The binder covered a patch of the target where two helical segments, a stretch of sheet and the neighboring loops came together. The target was the NIF system FeS cluster assembly NifU N-terminal domain-containing protein from Nevskiaceae, possibly just one domain of it, and the binder was a 112-residue nanobody (VHH). All structures and outcomes here came from computation, and no affinity was measured.

Target sequence: MSAPNAYGYPGPIWARFSAPTHVGDLDRPQGRLLLVEVGSPSAKSLLRLQLDLVDGGVAAARFKAYGCPTTIAVGEWLAAWLEHNTVARWPDLHAMQIREALEIPDDRAHCALMGEDAVRALHQQVAA

Starting nanobody: EVQLVESGGGLVQAGGSLRLSCVASGIDIKDRYLAWYRQPPGNERDWVATIYEEAIAVADSVKGRFTVSRDNAKNTLYLQMNSLEPEDTATYYCWDLFSQIWGQGTLVTVSS

Predicted starting complex, target first:
Amino acid sequence: MSAPNAYGYPGPIWARFSAPTHVGDLDRPQGRLLLVEVGSPSAKSLLRLQLDLVDGGVAAARFKAYGCPTTIAVGEWLAAWLEHNTVARWPDLHAMQIREALEIPDDRAHCALMGEDAVRALHQQVAA
Amino acid sequence: EVQLVESGGGLVQAGGSLRLSCVASGIDIKDRYLAWYRQPPGNERDWVATIYEEAIAVADSVKGRFTVSRDNAKNTLYLQMNSLEPEDTATYYCWDLFSQIWGQGTLVTVSS
Repeated sequence: MSAPNAYGYPGPIWARFSAPTHVGDLDRPQGRLLLVEVGSPSAKSLLRLQLDLVDGGVAAARFKAYGCPTTIAVGEWLAAWLEHNTVARWPDLHAMQIREALEIPDDRAHCALMGEDAVRALHQQVAA
Repeated sequence: EVQLVESGGGLVQAGGSLRLSCVASGIDIKDRYLAWYRQPPGNERDWVATIYEEAIAVADSVKGRFTVSRDNAKNTLYLQMNSLEPEDTATYYCWDLFSQIWGQGTLVTVSS
């Protein structure tokens, strides 16, 4: 159930915007460090993901972002999703899945696309 | 280089008010996700409030008592604390999401 807020954001977005738990940099990765950025700070729309890949699984993921609260929420959702999904599952992630999980409205669909783009770019790095 | 410097802490009696300041340099606060956290003695840091663009979120434990504002011309973030209770005793920190920089903190002690 989405609790209303004074700004009209869906509950899943507001919860993750308010107090995200996956923000920042990895301090001491144990495996292979992967990092991707999509967007740019000058466009006021940037999502950066950093993760510690160990044996095809993600031991920890972190994000940084510029953008609206929806961009923050996508970063938080993705970092958590990566921690629970092995590399084999990454091609299965699509923007619509992100949109449905966060209840992202049509006028913010680009935030979900940024999330999909970030995971695709991470997957390409794994093959390298 | 990003720096955040908190001030305004001190000793205050229960029911009182205090305004904390966080002066930023190396960033423009109007463009940043900024938050107040607090660390009660012997405990972990707890989230207090967040401001980003026009959106402000406040923890349930302080909702209605604490408010967040900023003065862009002074590049300063404020935390107005009203109806203070002894459980609000903590070191208060401001924090910038993108740089991951914390201030050094300012101690608030609320006596009964």

Residues were numbered sequentially along each chain, with no antibody numbering scheme. Each trial placed one or two mutations in the baseline, meaning the best design up to that point. The starting nanobody could not be placed on the target with confidence, so it had no dependable contacts.

Trial 1 made Phe98→Lys in the binder's CDR3, and with it in place the binder was predicted to underperform the baseline. An aromatic ring gave way to a flexible, positively charged chain. Neither version had a reliable pose, so contacts could not explain the loss, and Phe98 stayed.

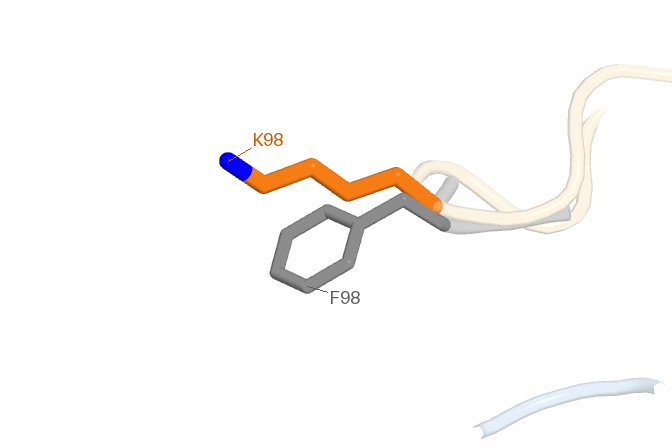
Phe98→Lys, with the old binder laid onto the new pose, the old side chain gray and the new one orange; target residues are blue in close-ups, but none is near enough to be drawn here. Each close-up shows one of several predicted models, with close polar atoms joined by dashes; only those that persist from model to model count as bonds in the text.

Trial 2 paired Arg32→Lys in CDR1 with Phe98→Thr, and the mutant was expected to bind less avidly than the baseline. The first mutation preserved a positive charge, while the second removed most of a large hydrophobic side chain. The pose remained uncertain, neither could be blamed alone, and both were dropped.

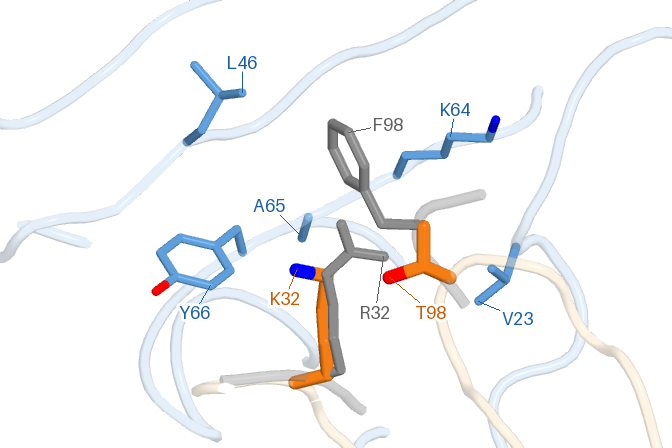
Arg32→Lys and Phe98→Thr, shown with target Val23, Leu46, Lys64, Ala65 and Tyr66.

Trial 3 tested Glu53→Asp in CDR2: a drop, with weaker predicted binding. The acidic group was retained on a chain one carbon shorter. No trustworthy model of the complex showed why that should matter.

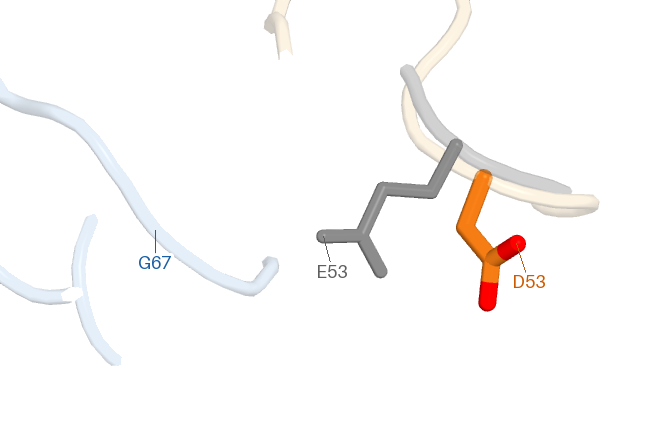
Glu53→Asp, shown with target Gly67.

In trial 4, for the Arg32→Pro variant, predicted affinity fell relative to the baseline. Proline removed a charge and constrained the CDR1 backbone. Either might have been costly, but the binder's placement was too uncertain to tell, and Arg32 was retained.

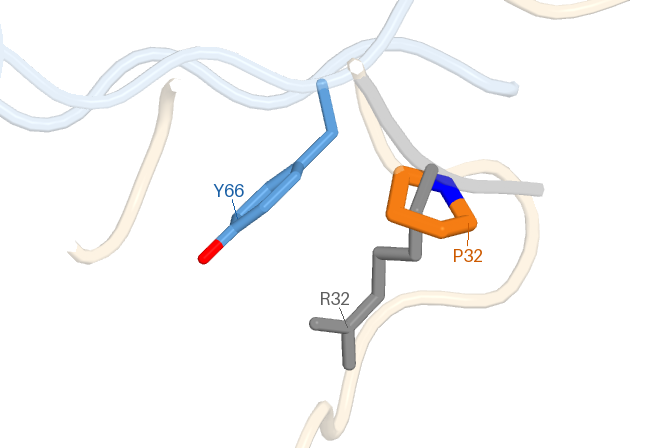
Arg32→Pro, shown with target Tyr66.

In trial 5, Phe98→Arg and Gln100→Asn, placed together in CDR3, shifted predicted binding unfavorably. There were again no dependable contacts, and the pair was discarded. Every design lacking Phe98 had so far lost ground, though only the lysine mutation had been tested alone.

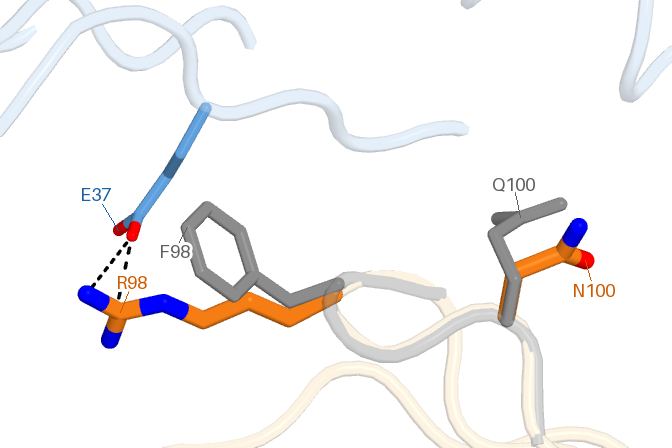
Phe98→Arg and Gln100→Asn, with the old binder laid onto the new pose and target Glu37 drawn.

Trial 6 evaluated Arg32→Val with Tyr52→His, and the result was a looser predicted binder than the baseline. Both side chains became smaller, one in CDR1 and one in CDR2. The docking stayed unresolved, their effects could not be separated, and neither was kept.

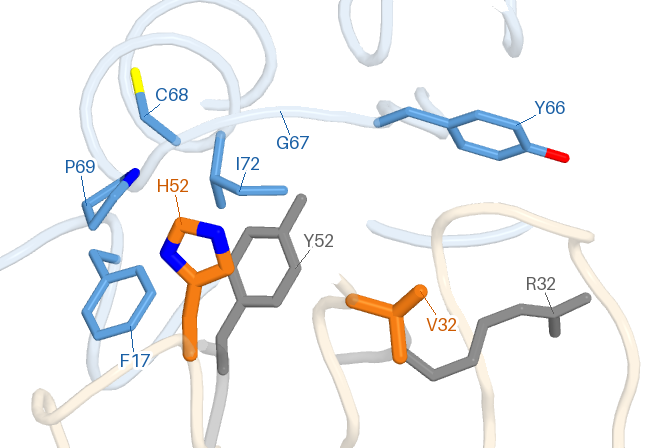
Arg32→Val and Tyr52→His, shown with target Phe17, Tyr66, Gly67, Cys68, Pro69 and Ile72.

With Asp28→Ile and Gln100→Asn in place for trial 7, the binder was predicted to roughly match the baseline. Trading a CDR1 acid for a hydrophobic residue and shortening a CDR3 amide did not settle the pose. Both may have been harmless, or they may have offset each other. The baseline stood.

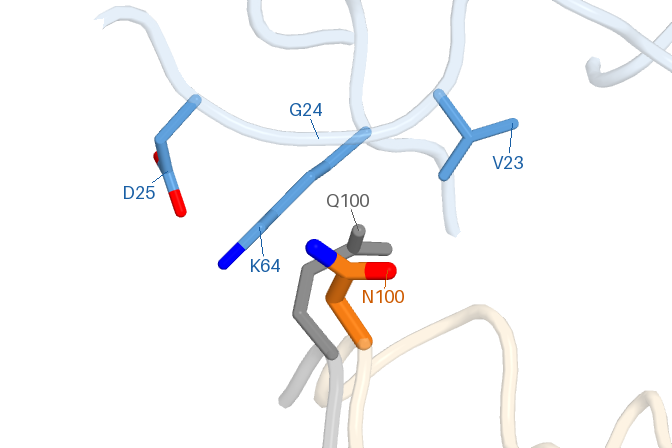
Gln100→Asn, shown with target Val23, Gly24, Asp25 and Lys64.

The Tyr52→Asp mutant of trial 8 was expected to bind less avidly than the baseline. A broad aromatic surface became a small charged group that is costly to bury. That was a plausible cause, although no reliable contacts backed it up, and Tyr52 stayed.

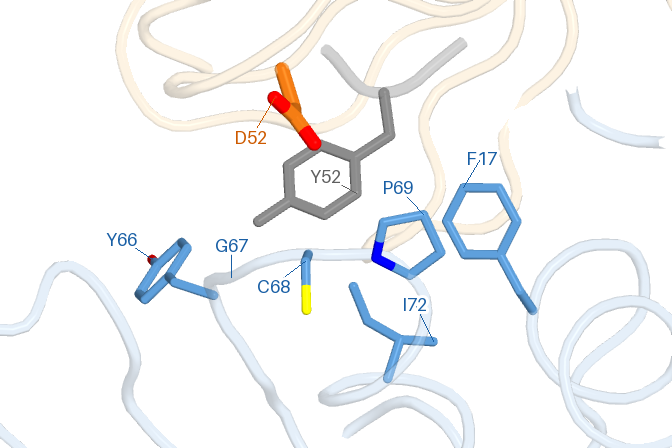
Tyr52→Asp, shown with target Phe17, Tyr66, Gly67, Cys68, Pro69 and Ile72.

Trial 9 combined Tyr33→Leu in CDR1 with Ser99→Gln in CDR3: a drop, modelled as binding worse. Leucine offered hydrophobic bulk without a hydroxyl, and glutamine lengthened a polar side chain. With the complex still poorly defined, the loss could not be assigned to either.

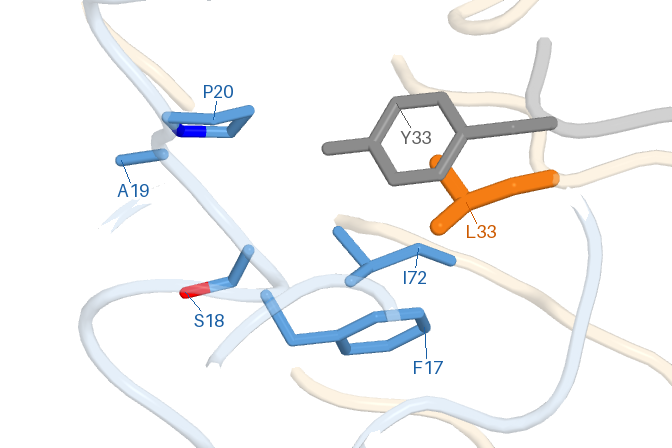
Tyr33→Leu, shown with target Phe17, Ser18, Ala19, Pro20 and Ile72.

For the Gln100→Lys variant in trial 10, computed affinity fell. A neutral amide had become a longer, positively charged side chain, but there was no dependable pose in which to read the effect. The starting nanobody remained the baseline.

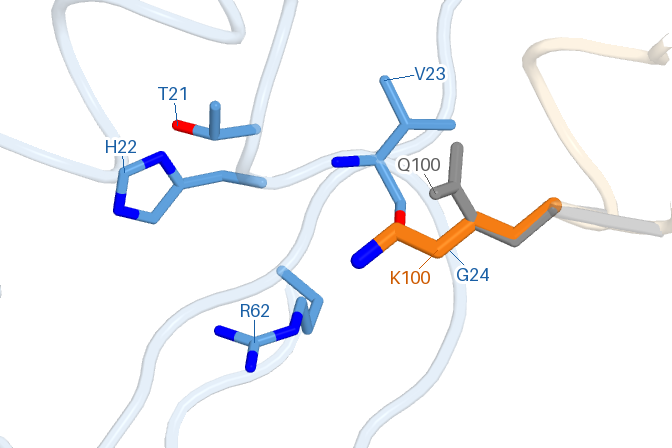
Gln100→Lys, with the old binder laid onto the new pose and target Thr21, His22, Val23, Gly24 and Arg62 drawn.

In trial 11, Asp31→Glu and Gln100→Thr together shifted predicted binding favorably, and both were carried forward. The binder now settled into a credible pose. Its Thr100 rested against target Lys64, whose long hydrocarbon stem could suit threonine's methyl group, while Glu31 in CDR1 made no consistent contact with the target. This pointed toward the threonine, although the pair alone could not establish that.

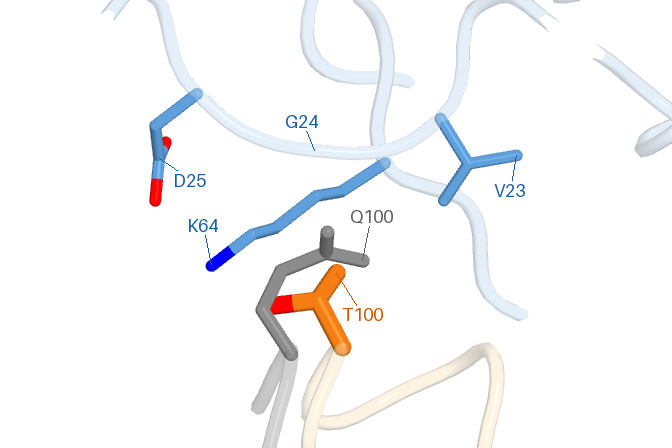
Gln100→Thr, shown with target Val23, Gly24, Asp25 and Lys64.

Trial 12 evaluated Thr100→Ser, which gave a looser predicted binder than the new baseline. Where threonine had leaned on target Lys64, serine only grazed that residue and Gly24. Elsewhere, binder Glu31 gained a salt bridge to target Lys44 and a hydrogen bond to Tyr66, and binder Ala57 met target Ser18, but these did not compensate. Since serine retains the hydroxyl and lacks the methyl, the small branched shape seemed to be what counted. Thr100 stayed.

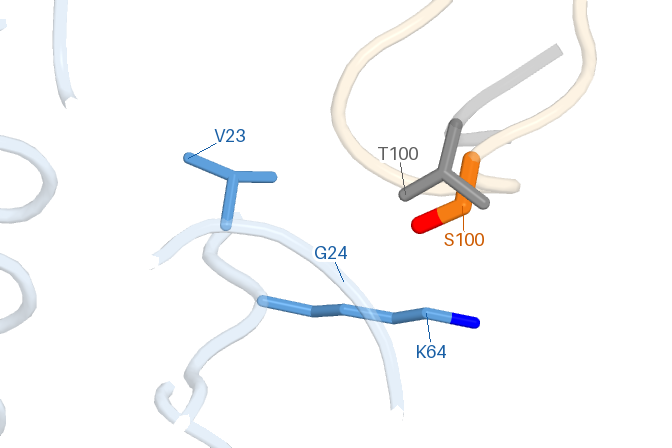
Thr100→Ser, shown with target Val23, Gly24 and Lys64.

With Tyr33→Glu in place for trial 13, the binder was predicted to underperform the baseline by a wide margin. Tyr33 had hydrogen-bonded to the backbone of target Phe17 and Ser18 and lain against Phe17, Pro20 and Ile72. With glutamate, the binder could no longer be placed reliably. A negative charge was probably a poor fit among these nonpolar side chains and backbone carbonyls, and the mutation was discarded.

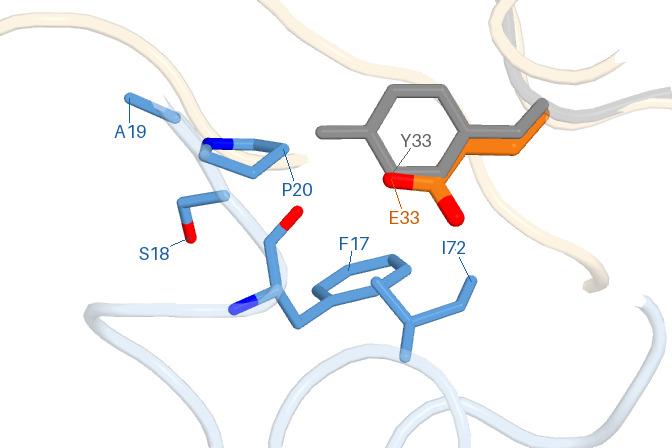
Tyr33→Glu, with the variant laid onto the earlier design's pose and target Phe17, Ser18, Ala19, Pro20 and Ile72 drawn.

The Glu31→Asp mutant of trial 14 was expected to bind about as well as the baseline. Glutamate had held no lasting contact, and aspartate merely brushed target Tyr66. Because this reversion left Gln100→Thr as the only difference from the start, it credited the gain of trial 11 to the threonine. The baseline kept Glu31.

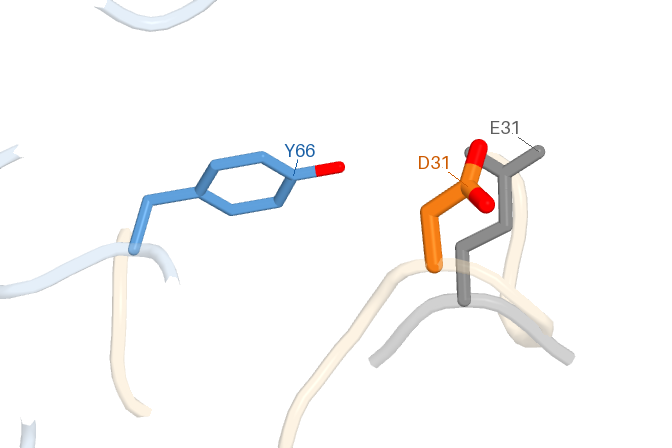
Glu31→Asp, shown with target Tyr66.

Trial 15 tested Ala55→Ile in CDR2: a keeper, with stronger predicted binding. Alanine had already sat against target Tyr7, Trp14 and Phe17, and isoleucine held all three while also reaching Tyr9. The larger hydrophobic side chain probably filled this aromatic cluster more completely. Binder Tyr52 lost its contact with target Ile72, but the balance was favorable and Ile55 joined the baseline.

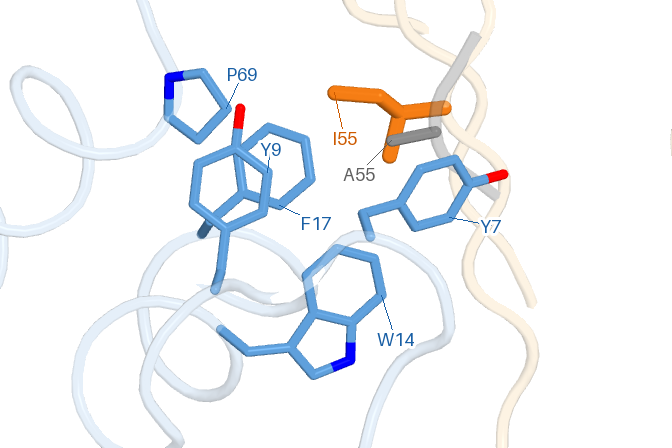
Ala55→Ile, shown with target Tyr7, Tyr9, Trp14, Phe17 and Pro69.

In trial 16, for the variant carrying Glu31→Asp and Thr100→Gly, predicted affinity fell steeply. Position 31 made no persistent contact with either acid, whereas glycine gave up the contact between Thr100 and target Lys64. Glu31→Asp had been about neutral alone, albeit before Ile55 was added, so glycine was the likelier cause. It removed the side chain and may also have loosened CDR3. Neither mutation was kept.

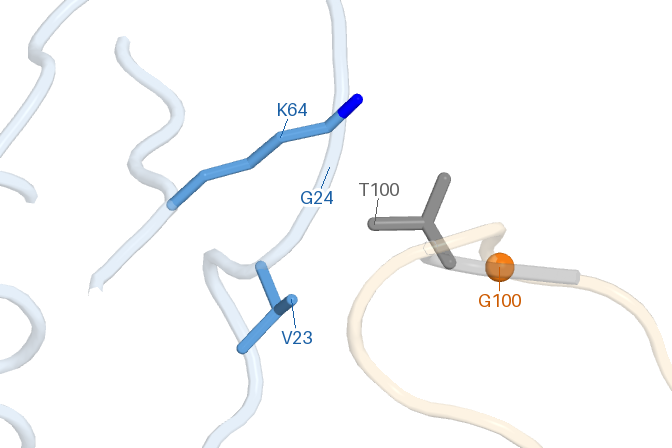
Thr100→Gly, shown with target Val23, Gly24 and Lys64.

In trial 17, Tyr33→Asn shifted predicted binding strongly for the better and entered the baseline. Asparagine gave up tyrosine's hydrogen bonds to the backbone of target Phe17 and Ser18, along with its contact with the Phe17 side chain. It bonded instead to the backbone of Gly67 and still touched Ile72.

The neighboring binder residues adjusted as well. Arg32 came to lie against target Tyr66, Thr50 and Ala57 both met target Phe17, and Tyr52 lost its own hydrogen bond to the Gly67 backbone. A compact, neutral amide apparently let the surrounding residues sit closer while supplying a backbone bond itself, without the charge that glutamate had brought.

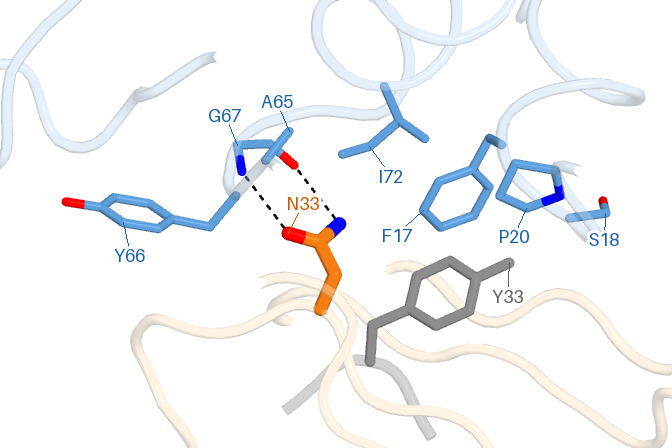
Tyr33→Asn, shown with target Phe17, Ser18, Pro20, Ala65, Tyr66, Gly67 and Ile72.

Trial 18 evaluated Arg32→Pro in this newer background, and the result was a far looser predicted binder. Arginine had rested on target Tyr66, which proline scarcely reached. Binder Asn33 gained a contact with Tyr66 but lost Ile72, Thr50 lost its hydrogen bond to the target Ser18 backbone, and Tyr52 came away from target Phe17. Proline seemed both to remove a useful contact and to disturb the loop's seating, in line with its loss in trial 4. Arg32 stayed.

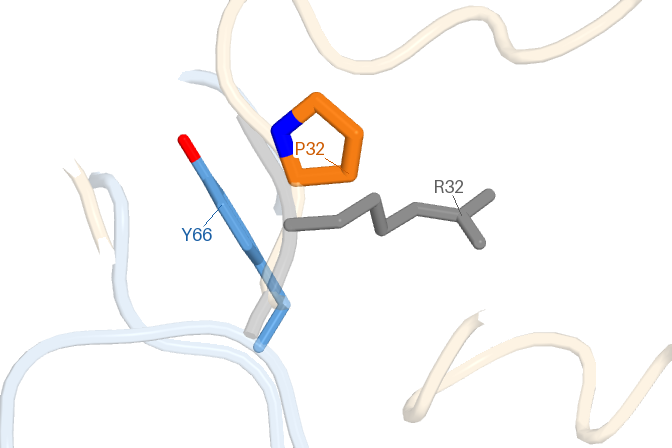
Arg32→Pro, shown with target Tyr66.

With Asn33→Ala in place for trial 19, the binder was predicted to fall far short of the baseline. Alanine could not make the side-chain hydrogen bond to the target Gly67 backbone and only skimmed Ile72. Binder Leu97 also lost its contacts with target Val23, Lys64 and Ala65. A new hydrogen bond from Glu31 to target Tyr66, and new contacts of Tyr52 with target Pro69 and Thr100 with target Gly24, did not make up the difference. Small size alone therefore seemed insufficient at position 33, and Asn33 was retained.

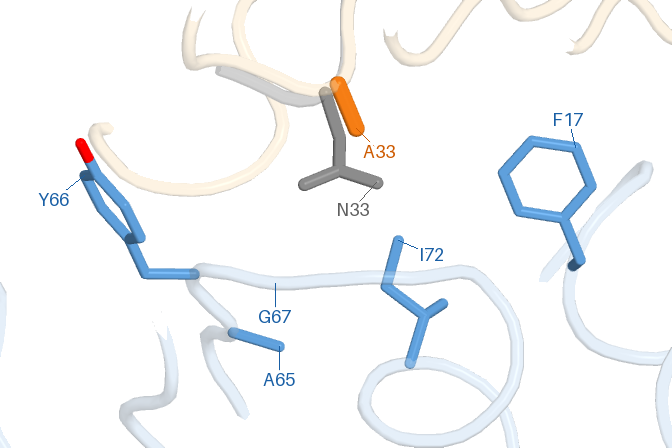
Asn33→Ala, shown with target Phe17, Ala65, Tyr66, Gly67 and Ile72.

The best design overall was that of trial 17, carrying Asp31→Glu, Tyr33→Asn, Ala55→Ile and Gln100→Thr. It was predicted to bind far better than the start, with a confidently modelled interface.

Final nanobody: EVQLVESGGGLVQAGGSLRLSCVASGIDIKERNLAWYRQPPGNERDWVATIYEEIIAVADSVKGRFTVSRDNAKNTLYLQMNSLEPEDTATYYCWDLFSTIWGQGTLVTVSS

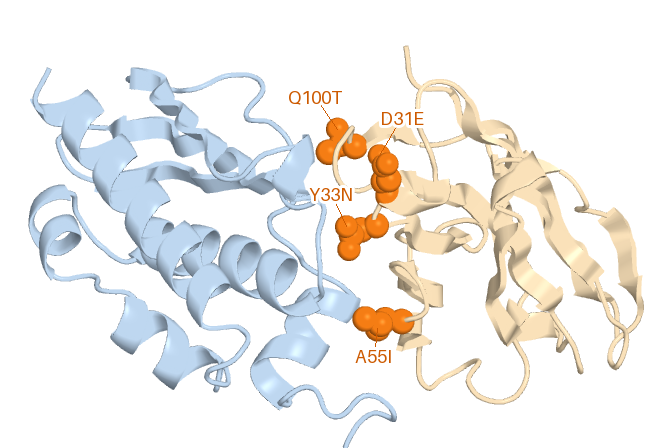
The whole final complex, with the target pale blue, the binder pale orange and the side chains that differ from the start as orange spheres.

On the target's aromatic cluster, the predictions favored a sizeable hydrophobic side chain at binder position 55, where isoleucine finally contacted Tyr7, Tyr9, Trp14, Phe17 and Pro69. Around it, the backbones of binder Glu54 and Ile56 hydrogen-bonded to target Tyr7, Tyr52 covered target Phe17, Gly67 and Cys68, and Ala57 met target Trp14, Phe17 and Ser18. Binder Thr50 and framework Trp47 both bonded to the target Ser18 backbone. Of these supporting residues, only Tyr52 was ever mutated.

Along the target's sheet, the models favored nonpolar contact from CDR3. Binder Phe98 spanned target Leu46, Arg48, Lys64, Ala65 and Tyr66, Leu97 lay against Val23, Lys64, Ala65 and Ile72, and Trp95 touched Val23, although the last two binder residues went untested. Position 100 did best with small, branched threonine against target Lys64. In CDR1, the predictions favored a short, neutral amide at 33 to bond with the target Gly67 backbone, and arginine at 32 against target Tyr66, while either acid served at 31.

The predictions weighed against glutamate or alanine at binder position 33, proline at 32, and serine or probably glycine at 100. Less certainly, because those trials lacked a reliable pose, they also disfavored lysine at 100, aspartate at 53, and charged replacements for the aromatic rings at 52 and 98.